# Changing a nanobody against an archaeal VapC ribonuclease

The starting design is a nanobody (VHH) that takes up no reliable position on its target, an archaeal PIN domain ribonuclease of the VapC toxin family. All structures and binding outcomes here are computer predictions, not measurements.

Target sequence: MRFLDANIFIYAYYKPKRELTEEQKIMKERAKEIVRRINDGEEVITTVVHISEVCNILKRAMKLHDLQTFLIGLYSMDNVKIVDVSENLYFTAIGLMDEFKLDPNDCLAVLVMEKESINEIYTFDKGFDNVSWIKRLP

Starting design: QVQLVESGGGLVRTGGSLRLSCAASGSISRYSLFKWYRQAPGLQREWIATITSNGRTLYASSVEGRFTGSRENEETVYLYLNNLEPEDTAVYYCEVVDPLPLPGYWGQGTQVTVSS

In silico complex, binder last:
Amino acid sequence: MRFLDANIFIYAYYKPKRELTEEQKIMKERAKEIVRRINDGEEVITTVVHISEVCNILKRAMKLHDLQTFLIGLYSMDNVKIVDVSENLYFTAIGLMDEFKLDPNDCLAVLVMEKESINEIYTFDKGFDNVSWIKRLP
Amino acid sequence: QVQLVESGGGLVRTGGSLRLSCAASGSISRYSLFKWYRQAPGLQREWIATITSNGRTLYASSVEGRFTGSRENEETVYLYLNNLEPEDTAVYYCEVVDPLPLPGYWGQGTQVTVSS
Repeated sequence: MRFLDANIFIYAYYKPKRELTEEQKIMKERAKEIVRRINDGEEVITTVVHISEVCNILKRAMKLHDLQTFLIGLYSMDNVKIVDVSENLYFTAIGLMDEFKLDPNDCLAVLVMEKESINEIYTFDKGFDNVSWIKRLP
Repeated sequence: QVQLVESGGGLVRTGGSLRLSCAASGSISRYSLFKWYRQAPGLQREWIATITSNGRTLYASSVEGRFTGSRENEETVYLYLNNLEPEDTAVYYCEVVDPLPLPGYWGQGTQVTVSS
């Protein structure tokens, strides 16, 4: 099981107005491949906070109807585990920002990965390379 | 290719009930969700219910408490229309959608007419 970061869906679905660099095109294609594996039944874990992050970004890139269909569908997939986030868990994540040099949502991912004994994450955020036991994918 | 067929529409009196069916043929994902819509004459198509792959249901406020969706199997859903009012007169449509971004498929619709 791998942790699914929000930027996988963002790279897969967001269409910026400016032309993508060659590196960005590769990242988008890799994100689409990860999405295909999930749609084919690969087990992933994420949090309700990461889902909210996807929604806040993708609302600019798709009709609300299509975003709603995506979100409802994602909540229906038995291979996608969406973890609740309590006030206390998020407060703990905030407290780790300076230690990990990560934003609170990234620190939350680290905490959930540790609790679930997961060492692999789907993300393009190189900041996770600072956490020695985490393997960043791709 | 997926084809959808709605059925079960008809003429009923105010306060009556109907059961609509939506059957998909072809290959659909086990994660697909079914959506019900209706379109009254001269109005835009209105979402009314969603039935997910794991049996969760969502309803528009206009029909909540009166309409009930259920999933028979991966290819077939029902919509139970209870306590029907003349304002529920519409063509009812079913859509099946893959949650990870394939285009949805639509049926041709089934007419529901509620008389006073």

Residues are numbered sequentially along each chain, not by an antibody scheme. Every change is in the nanobody, whose binding loops are CDR1, CDR2 and CDR3. Each mutant is made from and compared with the working design, the best one so far.

## p.Pro101Met

What does p.Pro101Met, in CDR3, do to the starting design?

Result: The change is computed to be favorable, and the mutant becomes the working design. The nanobody now has a defined position, although its Met101 only grazes target Asn39. So light a contact explains little; removing proline may free the loop to fit.

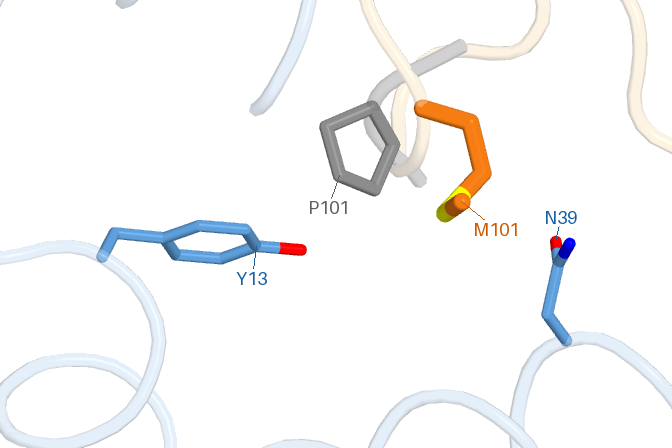
The p.Pro101Met change, with the old side chain gray, the new one orange, and target Tyr13 and Asn39 blue. The close-ups each come from a single predicted structure, whose polar contacts are dashed; the description keeps to bonds found in a majority of the models.

## p.Arg30Ser + p.Pro99Ile

How does p.Arg30Ser + p.Pro99Ile fare, removing a CDR1 charge and another CDR3 proline?

Result: This mutant is expected to be a much weaker binder and is dropped. In the working design, Arg30 forms a salt bridge with target Asp78, and Pro99 rests against target Gly73. The mutant cannot be placed reliably, and either change could be responsible.

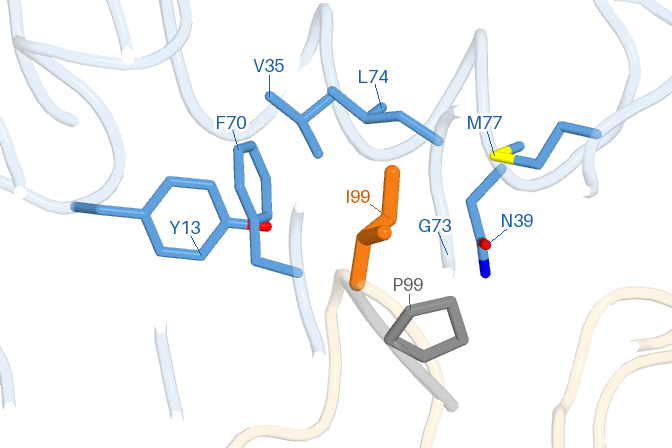
The p.Pro99Ile change, with target residues including Phe70, Gly73 and Leu74.

## p.Leu100Trp

What follows when p.Leu100Trp enlarges a hydrophobic side chain in CDR3?

Result: The change is computed to be unfavorable, so leucine stays. Nanobody Leu100 makes a backbone hydrogen bond to target Tyr13 and nestles among target Val35, Asn39, Phe70 and Met77. With tryptophan no dependable arrangement emerges, suggesting that this largely nonpolar patch has limited room.

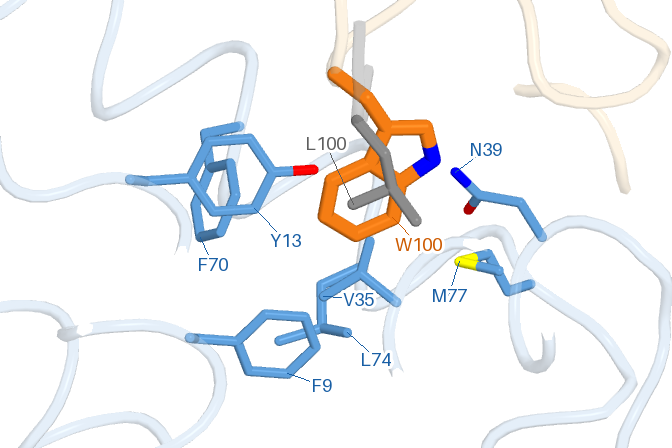
The p.Leu100Trp change among target residues including Tyr13, Val35, Phe70 and Met77.

## p.Val97Ala + p.Met101Pro

What is the effect of p.Val97Ala + p.Met101Pro, both in CDR3?

Result: A much weaker binder is expected, and the working design stands. Its Val97 lies against target Thr69 and its Met101 brushes target Asn39, whereas the mutant has no settled position. Restoring the starting proline probably hurts, but the alanine's share is unknown.

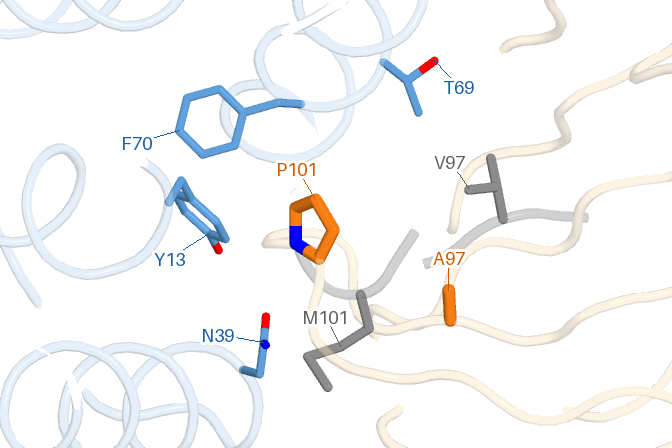
The p.Val97Ala + p.Met101Pro changes, with target Tyr13, Asn39, Thr69 and Phe70.

## p.Ser29Pro + p.Arg30Lys

How does CDR1 respond to p.Ser29Pro + p.Arg30Lys?

Result: The pair is computed to be about neutral and is not kept. Nanobody position 29 loses a faint contact with target Asn39, and Lys30 only skims target Asp78, where arginine makes a salt bridge. In possible compensation, nanobody Tyr31 gains a hydrogen bond to that aspartate, and nanobody Pro99 meets target Thr69.

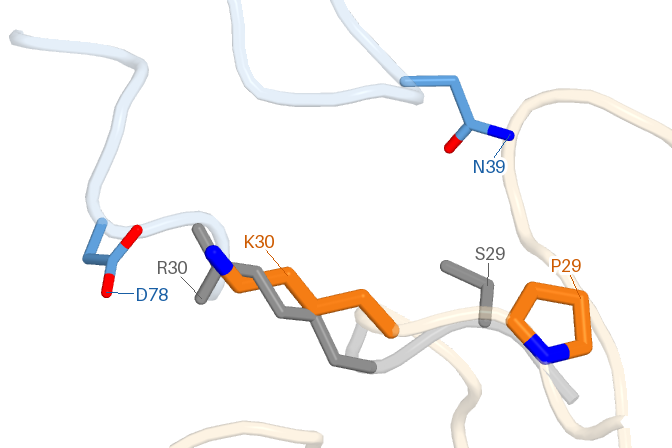
The p.Ser29Pro + p.Arg30Lys changes, with target Asn39 and Asp78.

## p.Arg30Leu + p.Lys35Ser

What happens when p.Arg30Leu + p.Lys35Ser removes two positive charges from CDR1?

Result: The mutant is expected to be a weaker binder and is set aside. It gives up Arg30, which pairs with target Asp78, and Lys35, which hydrogen-bonds to target His65 and Thr69. No clear placement remains, plausibly because one or both of these polar anchors matter.

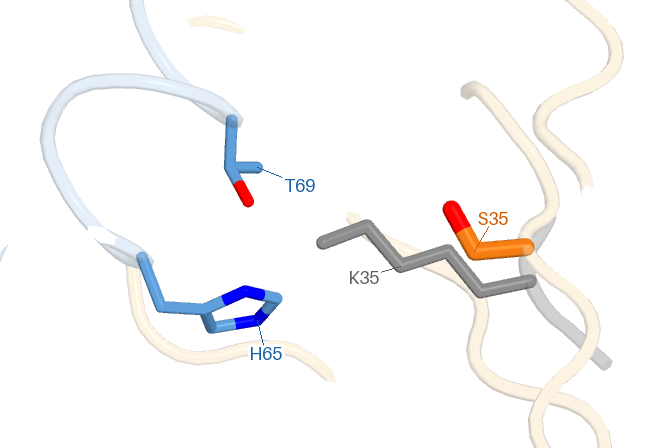
The p.Lys35Ser change beside target His65 and Thr69.

## p.Leu33Ser + p.Ser53Gly

Does trimming CDR1 and CDR2 side chains with p.Leu33Ser + p.Ser53Gly help or hurt?

Result: Computed to be strongly unfavorable, the pair is discarded. Nanobody Leu33 covers target Thr69 and Gly73, while nanobody Ser53 hydrogen-bonds to the backbone of target Ser76. Losing the nonpolar cover, the bonding hydroxyl or both may explain why the mutant docks uncertainly.

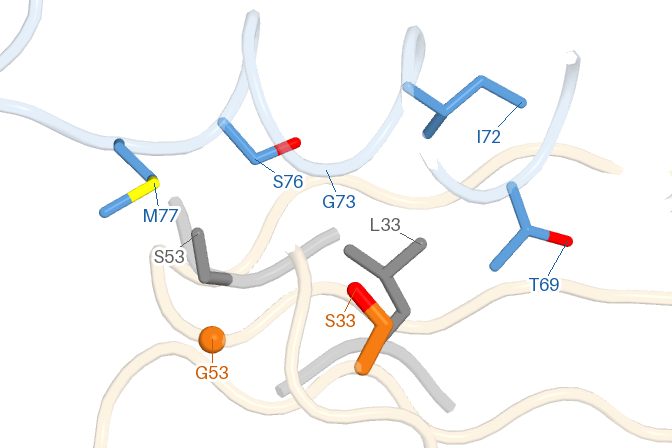
The p.Leu33Ser + p.Ser53Gly changes, with target residues including Thr69, Gly73 and Ser76.

## p.Leu33Tyr + p.Asp98Lys

What comes of p.Leu33Tyr + p.Asp98Lys, adding a ring in CDR1 and reversing a charge in CDR3?

Result: This is expected to be a far weaker binder, so neither change is retained. The nanobody loses its defined position. Tyrosine may crowd target Thr69 and Gly73, where leucine fits, or lysine may fail to replace aspartate's hydrogen bond to target Asn39.

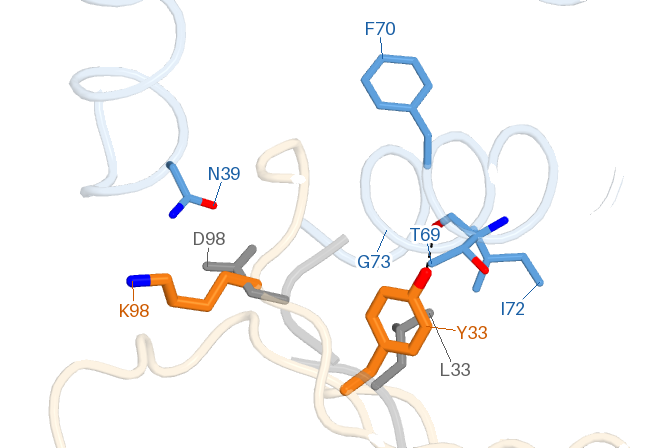
The p.Leu33Tyr + p.Asp98Lys changes, with target residues including Asn39, Thr69 and Gly73.

## p.Lys35His + p.Leu58Tyr

How does p.Lys35His + p.Leu58Tyr fare, placing rings in CDR1 and CDR2?

Result: This is expected to be a far stronger binder and becomes the working design. Its His35 keeps lysine's hydrogen bond and packing with target Thr69, but not the bond to target His65. Its Tyr58 lies against target Ile72, as leucine does. Elsewhere, nanobody Asn54 gains a hydrogen bond to target Ser76, and nanobody Leu33 leaves target Gly73. The rings may fit the helical surface better, though these contacts hardly explain so large a gain.

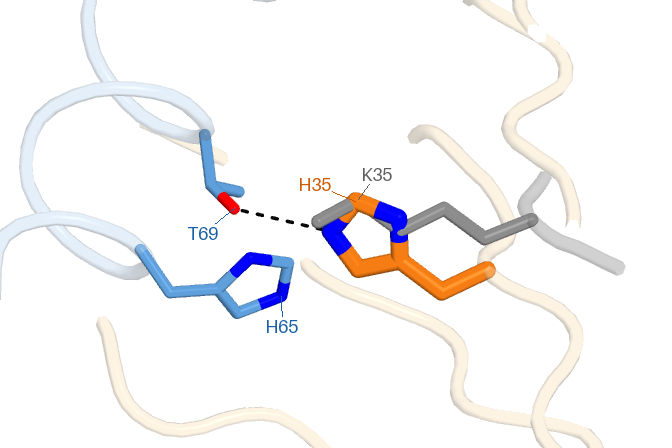
The p.Lys35His change beside target His65 and Thr69.

## p.Tyr31Phe + p.Asp98Asn

What does p.Tyr31Phe + p.Asp98Asn do by removing a CDR1 hydroxyl and a CDR3 charge?

Result: The pair is computed to be favorable and joins the working design. Nanobody Phe31 still lies against target Asn39, Met77 and Asn79, but lacks tyrosine's contact with target Gly41 and hydrogen bond to Asn79. Nanobody Asn98 preserves the hydrogen bond to target Asn39. The nanobody's Tyr37 and Met101 now press against target His65 and Asn39 respectively, while its Asn54 loses the bond to target Ser76. This mutant alone cannot show which change helps.

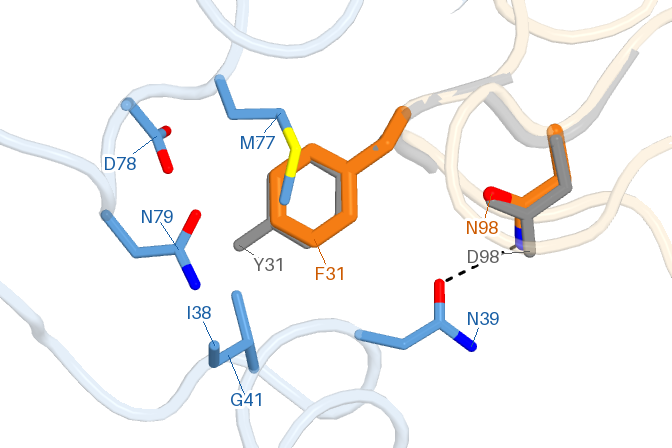
The p.Tyr31Phe + p.Asp98Asn changes, with target residues including Asn39, Met77 and Asn79.

## p.Phe31Tyr + p.Pro103Val

Where does p.Phe31Tyr + p.Pro103Val, in CDR1 and CDR3, leave the design?

Result: Predicted binding is about the same, and the working design stands. Nanobody Tyr31 regains the contact with target Gly41 and the hydrogen bond to target Asn79. Neither proline nor valine at 103 consistently reaches the target. Nanobody Asn54 bonds to target Ser76 again, nanobody Leu102 shifts from target Asp66 to Tyr13, and nanobody Tyr37 loses its packing against target His65.

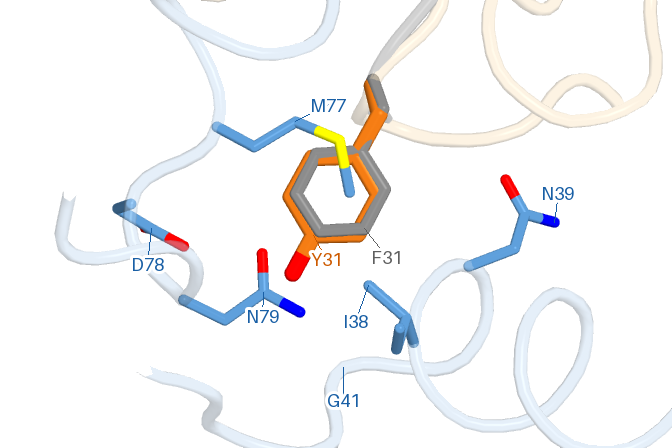
The p.Phe31Tyr change, with target residues including Asn39, Gly41 and Asn79.

## p.Phe31Tyr + p.Phe34Tyr

What do the two CDR1 hydroxyls added by p.Phe31Tyr + p.Phe34Tyr do?

Result: Together they are computed to be roughly neutral and are not adopted. Nanobody Tyr31 keeps phenylalanine's packing partners and adds a hydrogen bond to target Asn79. Nanobody position 34 makes no lasting target contact with either ring.

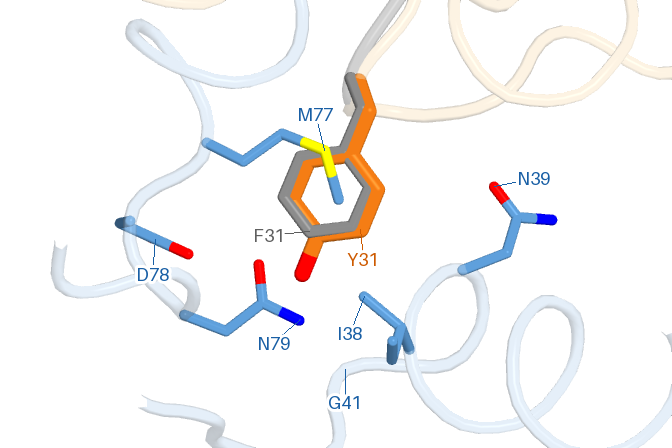
The p.Phe31Tyr change, with target residues including Asn39, Met77 and Asn79.

## p.Phe31Tyr

What does p.Phe31Tyr do by itself?

Result: A comparable binder is expected, so Phe31 stays. Tyrosine again reaches target Gly41 and hydrogen-bonds to target Asn79, a bond that perhaps only repays the cost of taking its hydroxyl out of water. The earlier gain therefore points to p.Asp98Asn, suggesting that a neutral amide suits the site beside target Asn39 better than a charge.

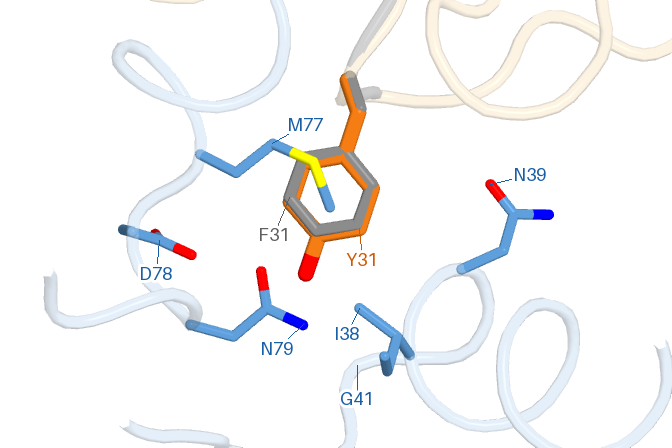
The p.Phe31Tyr change, with target residues including Gly41, Met77 and Asn79.

## p.Ser53Leu + p.Leu100Val

How does p.Ser53Leu + p.Leu100Val fare, enlarging a CDR2 side chain and shortening one in CDR3?

Result: The combination is computed to be strongly unfavorable and is dropped. In the working design, Ser53 only grazes target Ser76, while Leu100 sits among target Val35, Ile38, Asn39, Phe70 and Met77. The mutant finds no reliable position. Valine may underfill that patch, although added bulk at 53 could also be responsible.

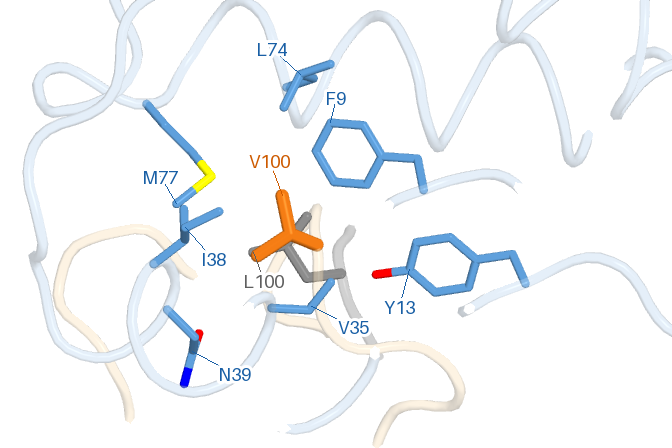
The p.Leu100Val change among target residues including Val35, Ile38 and Met77.

## p.Phe31Tyr + p.His35Lys

What happens when p.Phe31Tyr + p.His35Lys restores two starting CDR1 residues?

Result: A weaker binder is expected, leaving the working design in place. Nanobody Tyr31 regains its contacts with target Gly41 and Asn79, but that change is neutral alone, which implicates lysine. Nanobody Lys35 hydrogen-bonds to target His65 and Thr69, yet packs only against Thr69, whereas histidine packs against both. Nanobody Leu33 also moves from target Thr69 to Gly73, and nanobody Tyr58 loses target Ile72. A snug ring seems worth more here than an extra hydrogen bond.

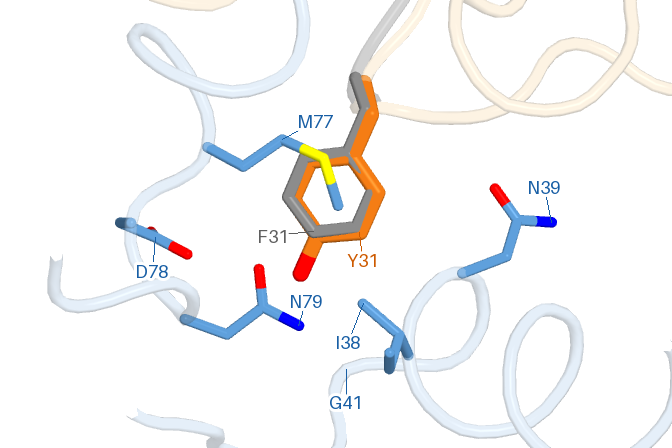
The p.Phe31Tyr change, with target residues including Asn39, Gly41 and Met77.

## p.Arg30Pro + p.Asn54Met

What is the effect of p.Arg30Pro + p.Asn54Met, in CDR1 and CDR2?

Result: The pair is computed to be unfavorable and is not kept. Nanobody Pro30 makes no regular target contact, forfeiting the salt bridge to target Asp78, and neighboring Phe31 slips off target Asn79. Nanobody Met54 rests on target Ser76, as asparagine does. The lost contacts suggest proline as the cause, but neither change is tested alone.

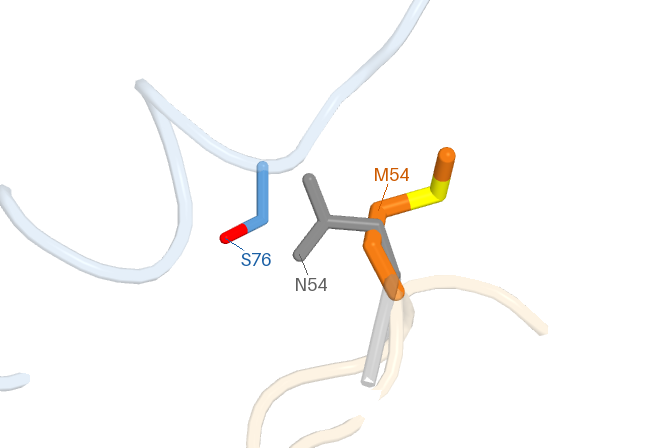
The p.Asn54Met change beside target Ser76.

## The final design and what the target wants

The best design overall carries p.Tyr31Phe + p.Lys35His + p.Leu58Tyr + p.Asp98Asn + p.Pro101Met. It is expected to be a much stronger binder than the start, and its interface is modelled with confidence.

Final design: QVQLVESGGGLVRTGGSLRLSCAASGSISRFSLFHWYRQAPGLQREWIATITSNGRTYYASSVEGRFTGSRENEETVYLYLNNLEPEDTAVYYCEVVNPLMLPGYWGQGTQVTVSS

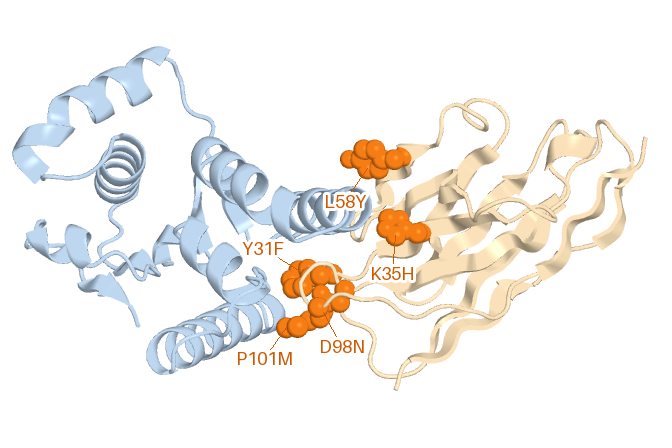
The whole final complex, with the target pale blue, the nanobody pale orange, and side chains that differ from the start as orange spheres.

In CDR3, the predictions favor leucine at 100, filling the patch around target Val35, Ile38, Phe70 and Met77 while its backbone bonds to target Tyr13. Beside target Asn39, they prefer a neutral amide to an acid at nanobody position 98, and methionine to proline at 101.

Along the helical stretch from target His65 to Ser76, they favor histidine over lysine at nanobody position 35. The nanobody's Leu33, Tyr58, Val97, Pro99 and Leu102, with framework Tyr37 and Trp47, supply nonpolar and aromatic packing there, though their individual contributions are untested. Near the target loop holding Asp78 and Asn79, a positive side chain appears useful at nanobody position 30, and phenylalanine and tyrosine serve about equally at 31.

The predictions argue against tryptophan at nanobody position 100. Less certainly, because these changes come in pairs, they disfavor shrinking its Val97 or Leu100, replacing its Leu33, Ser53 or Pro99, putting lysine at 98, and removing the charge at 30. Overall, they favor a close fit of side chain to surface over simply adding hydrogen bonds.